# Reshaping a minibinder against an HxlR-type helix-turn-helix protein

The target was an HTH hxlR-type domain-containing protein from Lactobacillaceae, and the sequence used may represent just one domain of it.

Target sequence: MAKAKNEFTNGASLTLKILGTKWKPLIICHLIDGPLRTLELQRRVKGISAKVLVEQLKQLEADEIIDRRVFNEVPPHVEYSLTTTGHSLAKVLGSMSYWGEQQAQQLNNNGQNIKLEYLDHEKWTK

The site included a helical surface, running from target Thr38, Leu39, Gln42 and Arg43 across to Ala50, Lys51, Val54 and Lys58. Target loops contributed Arg37, Val74, Pro75 and Pro76, and strands added Arg68, Val78 and Tyr80.

Starting minibinder, 69 residues: MSPELRAALDLLYAYLRARFRAGEDLDIFYDDDGPTAAVRREIRRRFRALGYSDEDIDDYIGVLLMKIP

This is the structural model for those sequences.
Amino acid sequence: MAKAKNEFTNGASLTLKILGTKWKPLIICHLIDGPLRTLELQRRVKGISAKVLVEQLKQLEADEIIDRRVFNEVPPHVEYSLTTTGHSLAKVLGSMSYWGEQQAQQLNNNGQNIKLEYLDHEKWTK
Amino acid sequence: MSPELRAALDLLYAYLRARFRAGEDLDIFYDDDGPTAAVRREIRRRFRALGYSDEDIDDYIGVLLMKIP
């Protein structure tokens, strides 16, 4: 039986578990500027299936990184937004992105061919 | 809720639930000649006949996805 353990080596290992897929940082990035509806978010996170997106959103909600808000109108709609905790994690991701951008430049100066699809560290500091 | 909206939502939910469980694409706003093309066109037709925009359909999809176990 595979169960999630509640034991982590340190805070960094917990953070890595929370961020655990390529999708969660991308989802967090797109929510920095405000709430998005489910399919709006899917469209912005290129290549994600609706099933994977819903699974990621449930995990982020369970980790208290995002809020889900249901608006009871006709038609009803759902919005996702970053919590206060989610915004603080976005700042951590911004520092990681800045560090990675600097390291990519250094590695490329030494003859590697590191390609970053996005240069996005400034978006994380909001 | 009107019977027409209820029927449209039931059809949309059935489509979403089947595709979600199978891990398949849930998008209804593209044209192809695949096996789900006829049902996707019918869903769009029903909602448009009720005066709903594609954005309104997206809103309903977002709500219905919350309900899939």

None of these binders was made or assayed, so every structure and outcome is a computed prediction. Each mutant was built on the template, meaning the best design up to that point, and compared with it.

## 1. Asp59 to Asn and Tyr60 to Val

Replacing Asp59 with Asn and Tyr60 with Val, both in binder helix 3, was computed to be unfavorable. The pair removed a negative charge and an aromatic ring. Neither the starting design nor the mutant could be placed reliably on the target, so no contact explained the result.

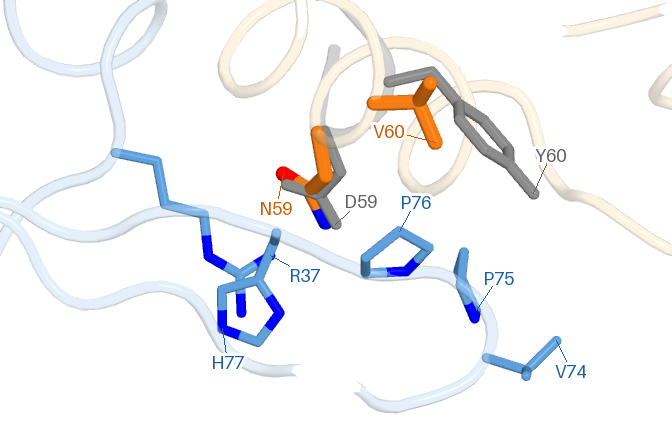
Binder Asp59 to Asn and Tyr60 to Val near target Arg37 and Val74 through His77, with old side chains gray, new ones orange and target residues blue. The close-ups each come from a single predicted structure, whose polar contacts are dashed; the description keeps to bonds found in a majority of the models.

## 2. Phe20 to Asn

Phe20 to Asn, in binder helix 1, came out behind in the prediction. A large hydrophobic ring gave way to a small polar amide, but both binding modes were uncertain and the cause remained open. The starting design stayed the template.

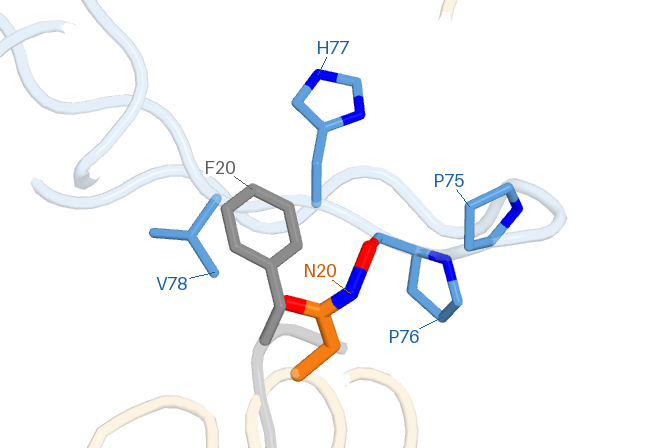
Binder Phe20 to Asn near target Pro75 through Val78, with the old binder superimposed on the new pose.

## 3. Gly62 to Leu

Gly62 to Leu, in helix 3, was predicted to boost binding. The binder now took up a defined position, with its new leucine against target Thr38, Leu39, Gln42 and Ala50. Glycine has no side chain to bury and tends to destabilize helices, so leucine may have both filled this patch and steadied the helix. The mutant became the template.

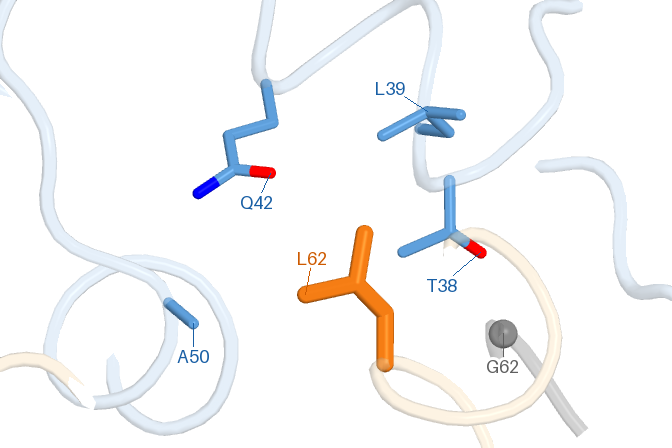
Binder Gly62 to Leu with target Thr38, Leu39, Gln42 and Ala50.

## 4. Phe20 to Gln and Tyr52 to Trp

With Phe20 changed to Gln and loop residue Tyr52 to Trp, predicted affinity was lower. In the template, Phe20 lay against target Lys51, while Tyr52 touched target Val74 and Pro75 and hydrogen-bonded to the Val74 backbone. The mutant had no dependable placement and was discarded. Either replacement could have been responsible.

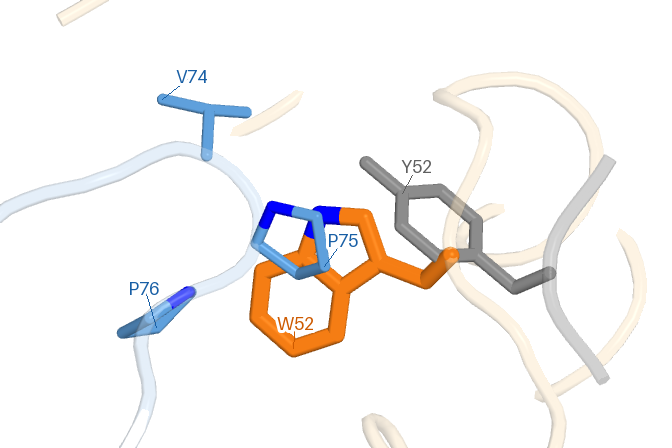
Binder Tyr52 to Trp with target Val74, Pro75 and Pro76.

## 5. Asp58 to Ser

Asp58 to Ser, in helix 3, was disfavored by the calculation. The aspartate had rested against target Leu39, and without it the binding mode became uncertain. Serine may have been too short to preserve that contact. The template was unchanged.

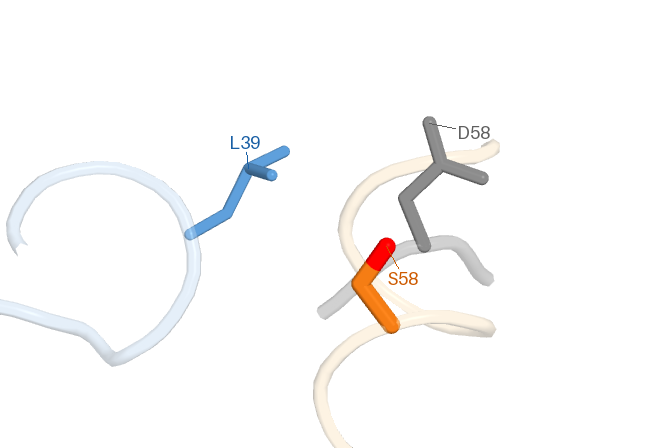
Binder Asp58 to Ser beside target Leu39.

## 6. Phe29 to Ser

Phe29 to Ser, in a binder loop, left predicted affinity about the same and was not adopted. Neither side chain engaged the target consistently, which probably explained the tolerance. Elsewhere, binder Glu55 lost its packing against target Arg43 at no evident cost.

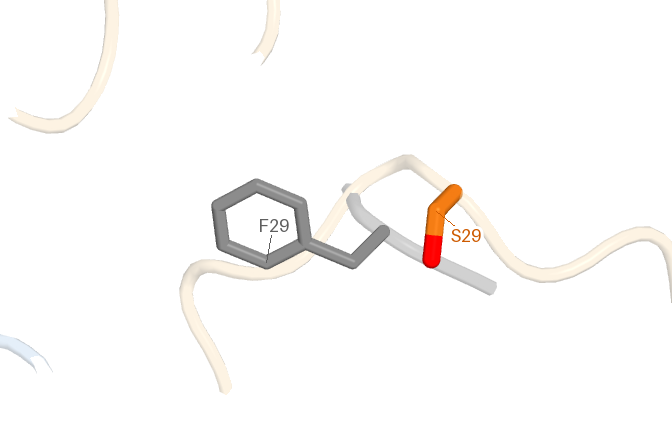
Binder Phe29 to Ser, with the old binder superimposed on the new pose and no target residue near enough to draw.

## 7. Tyr60 to Trp

Tyr60 to Trp, in helix 3, came out ahead in the prediction and was carried forward. Tyrosine had covered target Pro75 and Pro76, and tryptophan reached Val74 as well. Proline rings stack well against aromatic faces, so the broader indole plausibly suited this loop better.

The surroundings shifted too. Binder Asp56 and Val63 gained contacts with target Pro75 and Pro76, respectively. Binder Tyr52 lost its hydrogen bond and packing with target Val74, and binder Asp59 lost a hydrogen bond to the backbone of target Leu39.

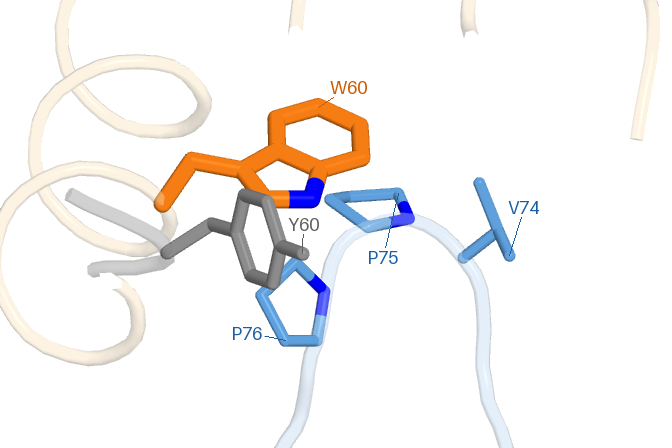
Binder Tyr60 to Trp with target Val74, Pro75 and Pro76.

## 8. Leu62 to Met

Leu62 to Met was predicted to diminish binding. Leucine had nestled against target Thr38, Leu39 and Ala50, whereas the mutant could not be positioned with confidence. Hydrophobicity alone seemed insufficient here, perhaps because flexible methionine costs more to hold in place than branched leucine. Leucine stayed.

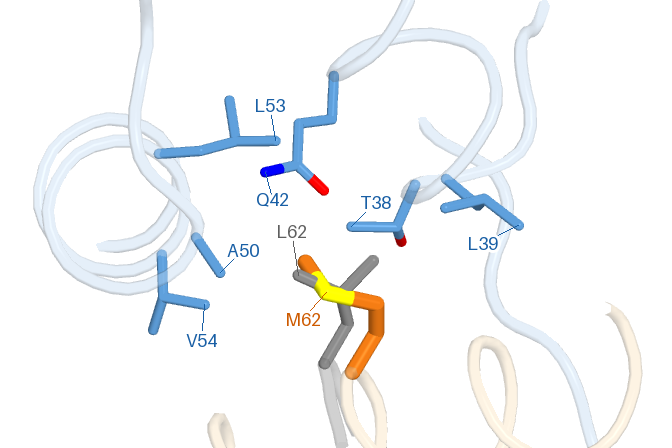
Binder Leu62 to Met with target Thr38, Leu39, Gln42, Ala50, Leu53 and Val54.

## 9. Asp27 to Ser

Asp27 to Ser, in a binder loop, was computed to be unfavorable and was dropped. The aspartate had only grazed target Ser49 and Ala50, yet the mutant lacked a clear binding mode. Such faint contacts did not explain the loss.

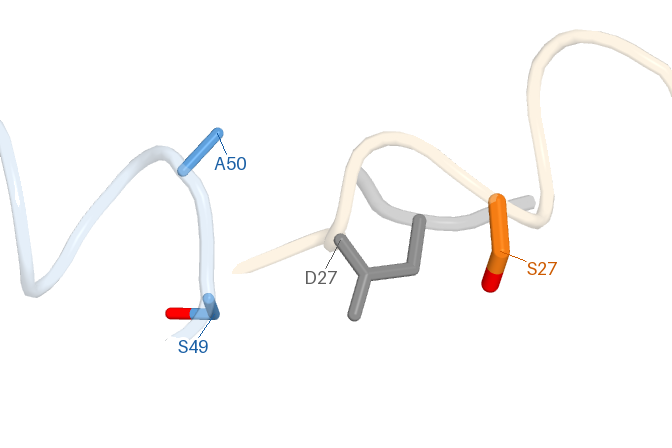
Binder Asp27 to Ser near target Ser49 and Ala50, with the mutant superimposed on the template's pose.

## 10. Leu62 to Phe

Leu62 to Phe came out level in the prediction. The ring kept leucine's contacts with target Thr38, Leu39 and Ala50 and added Gln42, Leu53 and Val54. Binder Asp27 also gained packing against target Ser49 and a hydrogen bond to the backbone of target Ala50. Touching more of the target brought no computed advantage, and the template kept leucine.

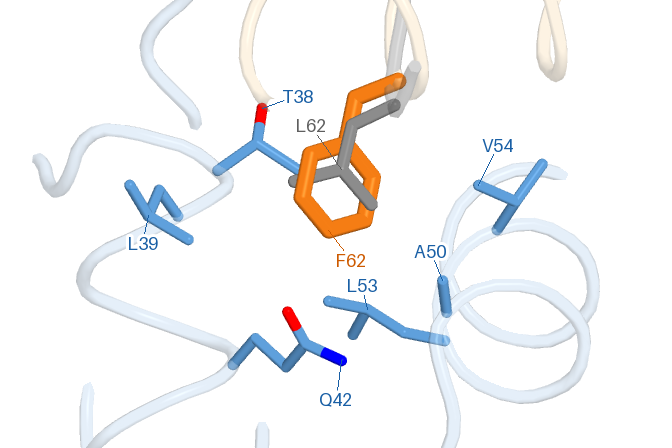
Binder Leu62 to Phe with target Thr38, Leu39, Gln42, Ala50, Leu53 and Val54.

## 11. Val63 to Phe

Val63 to Phe, in helix 3, was computed to be neutral. Both side chains met target Pro76, and the larger ring found no additional partner. Valine was retained.

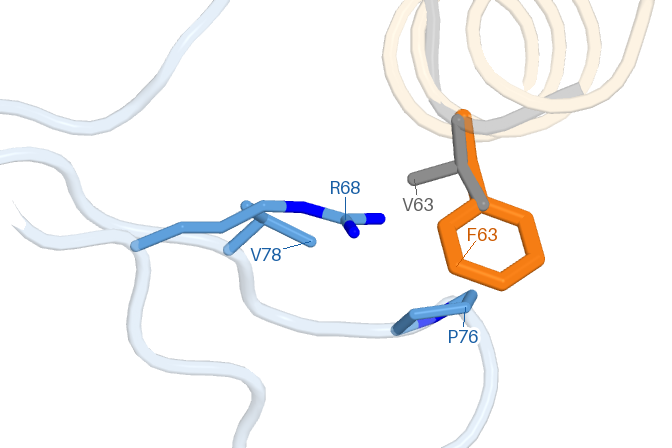
Binder Val63 to Phe with target Arg68, Pro76 and Val78.

## 12. Asp58 to Val and Trp60 to Glu

Asp58 to Val together with Trp60 to Glu was strongly disfavored by the calculation. Asp58 had touched target Leu39, and Trp60 had spanned target Val74, Pro75 and Pro76. The mutant found no reliable orientation and was rejected. Offering a carboxylate to that nonpolar loop was a likely liability, although the two replacements could not be judged separately.

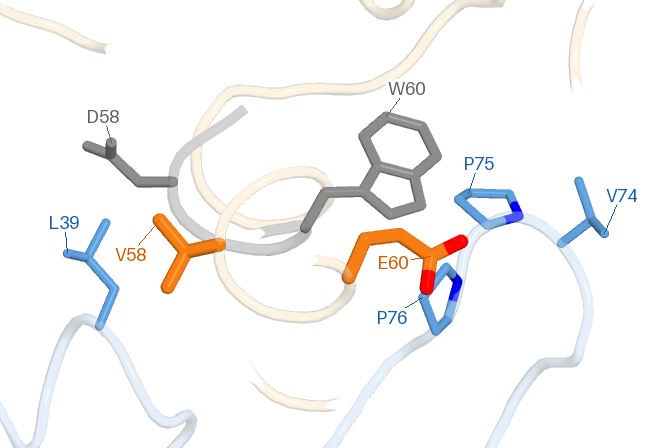
Binder Trp60 to Glu and Asp58 to Val with target Leu39, Val74, Pro75 and Pro76.

## 13. Phe20 to Glu and Asp59 to Leu

Combining Phe20 to Glu with Asp59 to Leu gave lower predicted affinity, so the template stood. The pair removed the ring lying against target Lys51 and the carboxylate forming a salt bridge with target Arg37, and the binder's placement became doubtful. Either loss, or both, may have mattered.

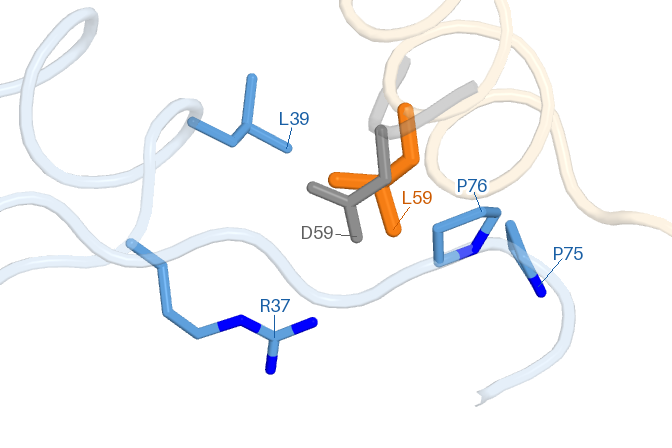
Binder Asp59 to Leu with target Arg37, Leu39, Pro75 and Pro76.

## 14. Glu55 to Asp and Asp59 to Glu

Glu55 to Asp with Asp59 to Glu, both in binder helix 3, was computed to be favorable. Binder residue 55 kept its salt bridge with target Arg43, while its packing moved from that arginine to target Leu39. Binder residue 59 kept its salt bridge with target Arg37 and, one methylene longer, also touched target Leu39 and Pro76.

Adjusting length while conserving charge may have improved the fit around the target leucine, though neither replacement could be credited alone. Both entered the template.

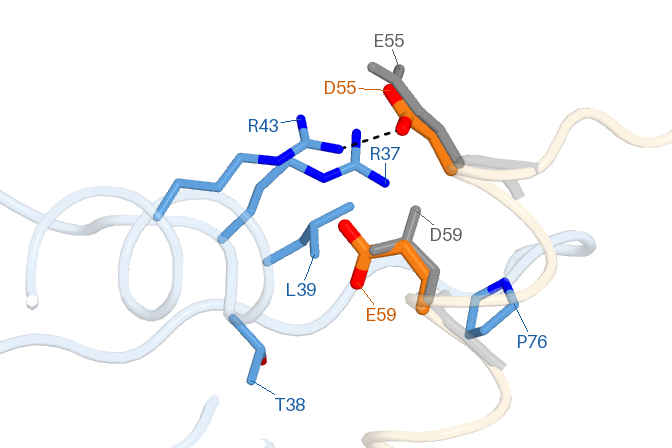
Binder Asp59 to Glu and Glu55 to Asp with target Arg37, Thr38, Leu39, Arg43 and Pro76.

## 15. Met66 to Ala

Met66 to Ala, in helix 3, made no clear difference to predicted affinity. Alanine gave up packing against target Val54 and Lys58, but the hydrogen bond from the binder backbone to that lysine survived. The methionine side chain therefore seemed to contribute little, although it stayed in the template.

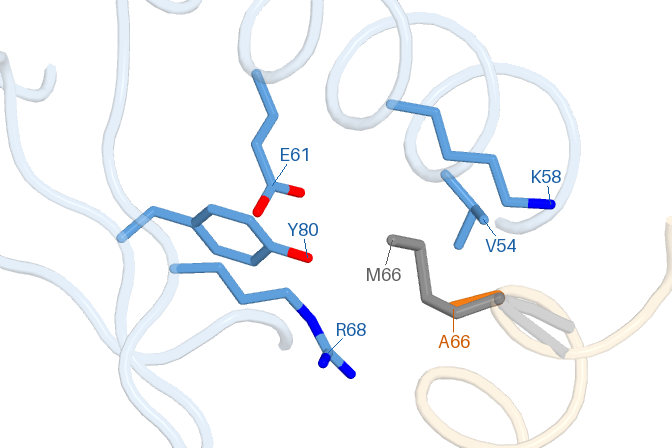
Binder Met66 to Ala with target Val54, Lys58, Glu61, Arg68 and Tyr80.

## 16. Asp58 to Lys

Binder Asp58 to Lys was favored by the calculation and joined the template. Like aspartate, lysine lay against target Leu39, but it also brought a positive charge close to target Arg43. Elsewhere, the backbone of binder Phe20 gained a hydrogen bond to target Lys51.

Like charges repel, so the nearby arginine did not explain the gain. Lysine's long aliphatic stem, its greater helix propensity or the new hydrogen bond may have outweighed the repulsion.

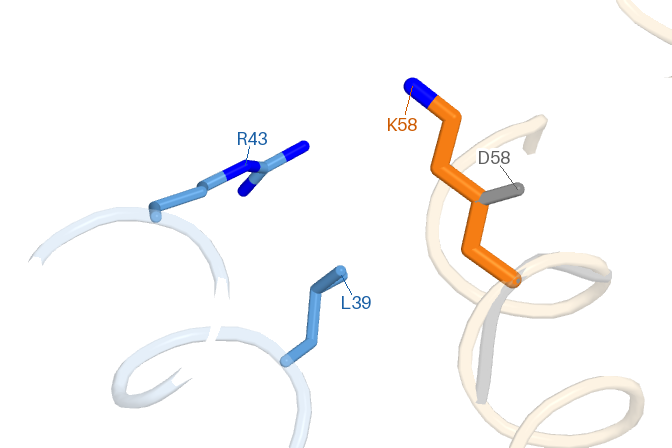
Binder Asp58 to Lys with target Leu39 and Arg43.

## 17. Leu62 to Phe

Leu62 to Phe, repeated on the updated template, left predicted affinity essentially unchanged. Beyond target Thr38, Leu39 and Ala50, the ring reached Gln42 and Leu53, and binder Glu59 regained a contact with target Pro76 that had lapsed in the template. As in mutant 10, the patch appeared to accept extra bulk without rewarding it. Leucine remained.

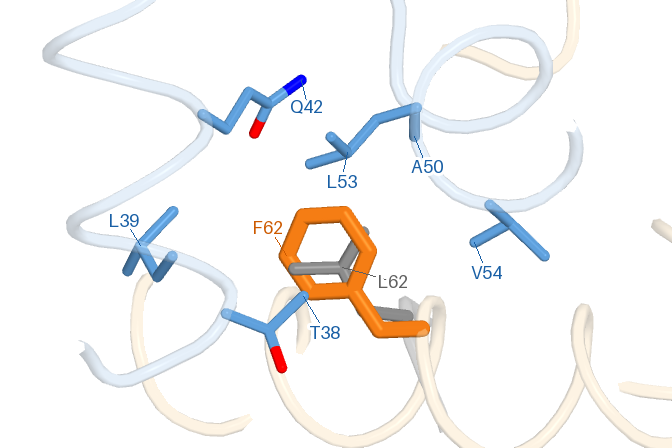
Binder Leu62 to Phe with target Thr38, Leu39, Gln42, Ala50, Leu53 and Val54.

## 18. Trp60 to Tyr and Leu62 to Met

Trp60 to Tyr with Leu62 to Met came out far behind in the prediction and was not kept. Tyrosine held target Pro75 and Pro76 but lost Val74, while methionine added target Gln42 to leucine's contacts. Binder Asp55 no longer touched target Leu39, and binder Lys58 was no longer close to target Arg43. Tyrosine and methionine had each been the weaker option in mutants 7 and 8, so both probably contributed.

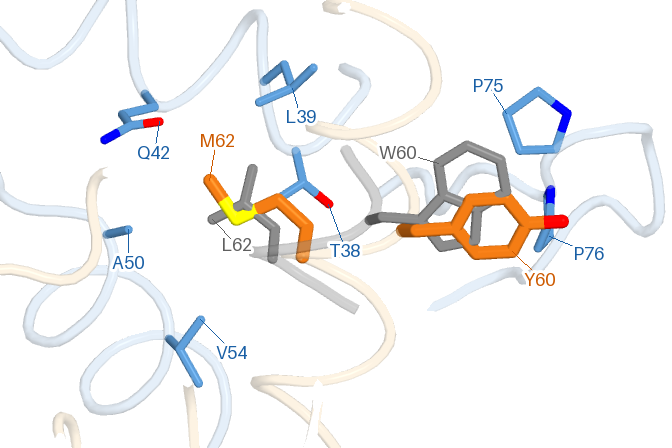
Binder Leu62 to Met and Trp60 to Tyr with target Thr38, Leu39, Gln42, Ala50, Val54, Pro75 and Pro76.

## What the predictions favored

Mutant 16 was the best design overall, with a confidently modelled interface and far higher predicted affinity than the start. It carried Glu55 to Asp, Asp58 to Lys, Asp59 to Glu, Tyr60 to Trp and Gly62 to Leu.

Final sequence: MSPELRAALDLLYAYLRARFRAGEDLDIFYDDDGPTAAVRREIRRRFRALGYSDDDIKEWILVLLMKIP

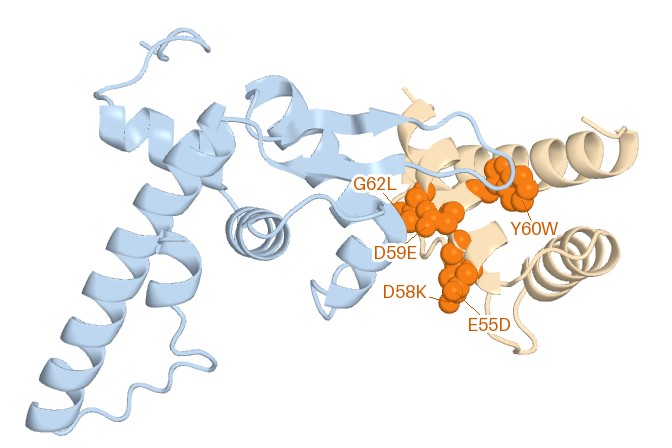
The final complex, with the target pale blue, the binder pale orange and side chains that differ from the start as orange spheres.

Binder helix 3 carried most of the interface. The predictions favored leucine, or equally phenylalanine, at position 62 against target Thr38, Leu39 and Ala50, and tryptophan at position 60 across target Val74, Pro75 and Pro76. They also favored binder Asp55 and Glu59 together, paired with target Arg43 and Arg37, and lysine at binder position 58 beside target Leu39.

At the margins, binder Phe20 and Leu26 leaned on target Lys51, and binder Tyr52 on target Pro75. Binder positions 29, 63 and 66 each tolerated the one replacement tried.

The predictions argued against glycine or methionine at binder position 62 and serine at 27 or 58. Every mutant lacking Phe20 also fell behind, as did those without an acid at 59 or an aromatic ring at 60, although most of that evidence came from paired replacements.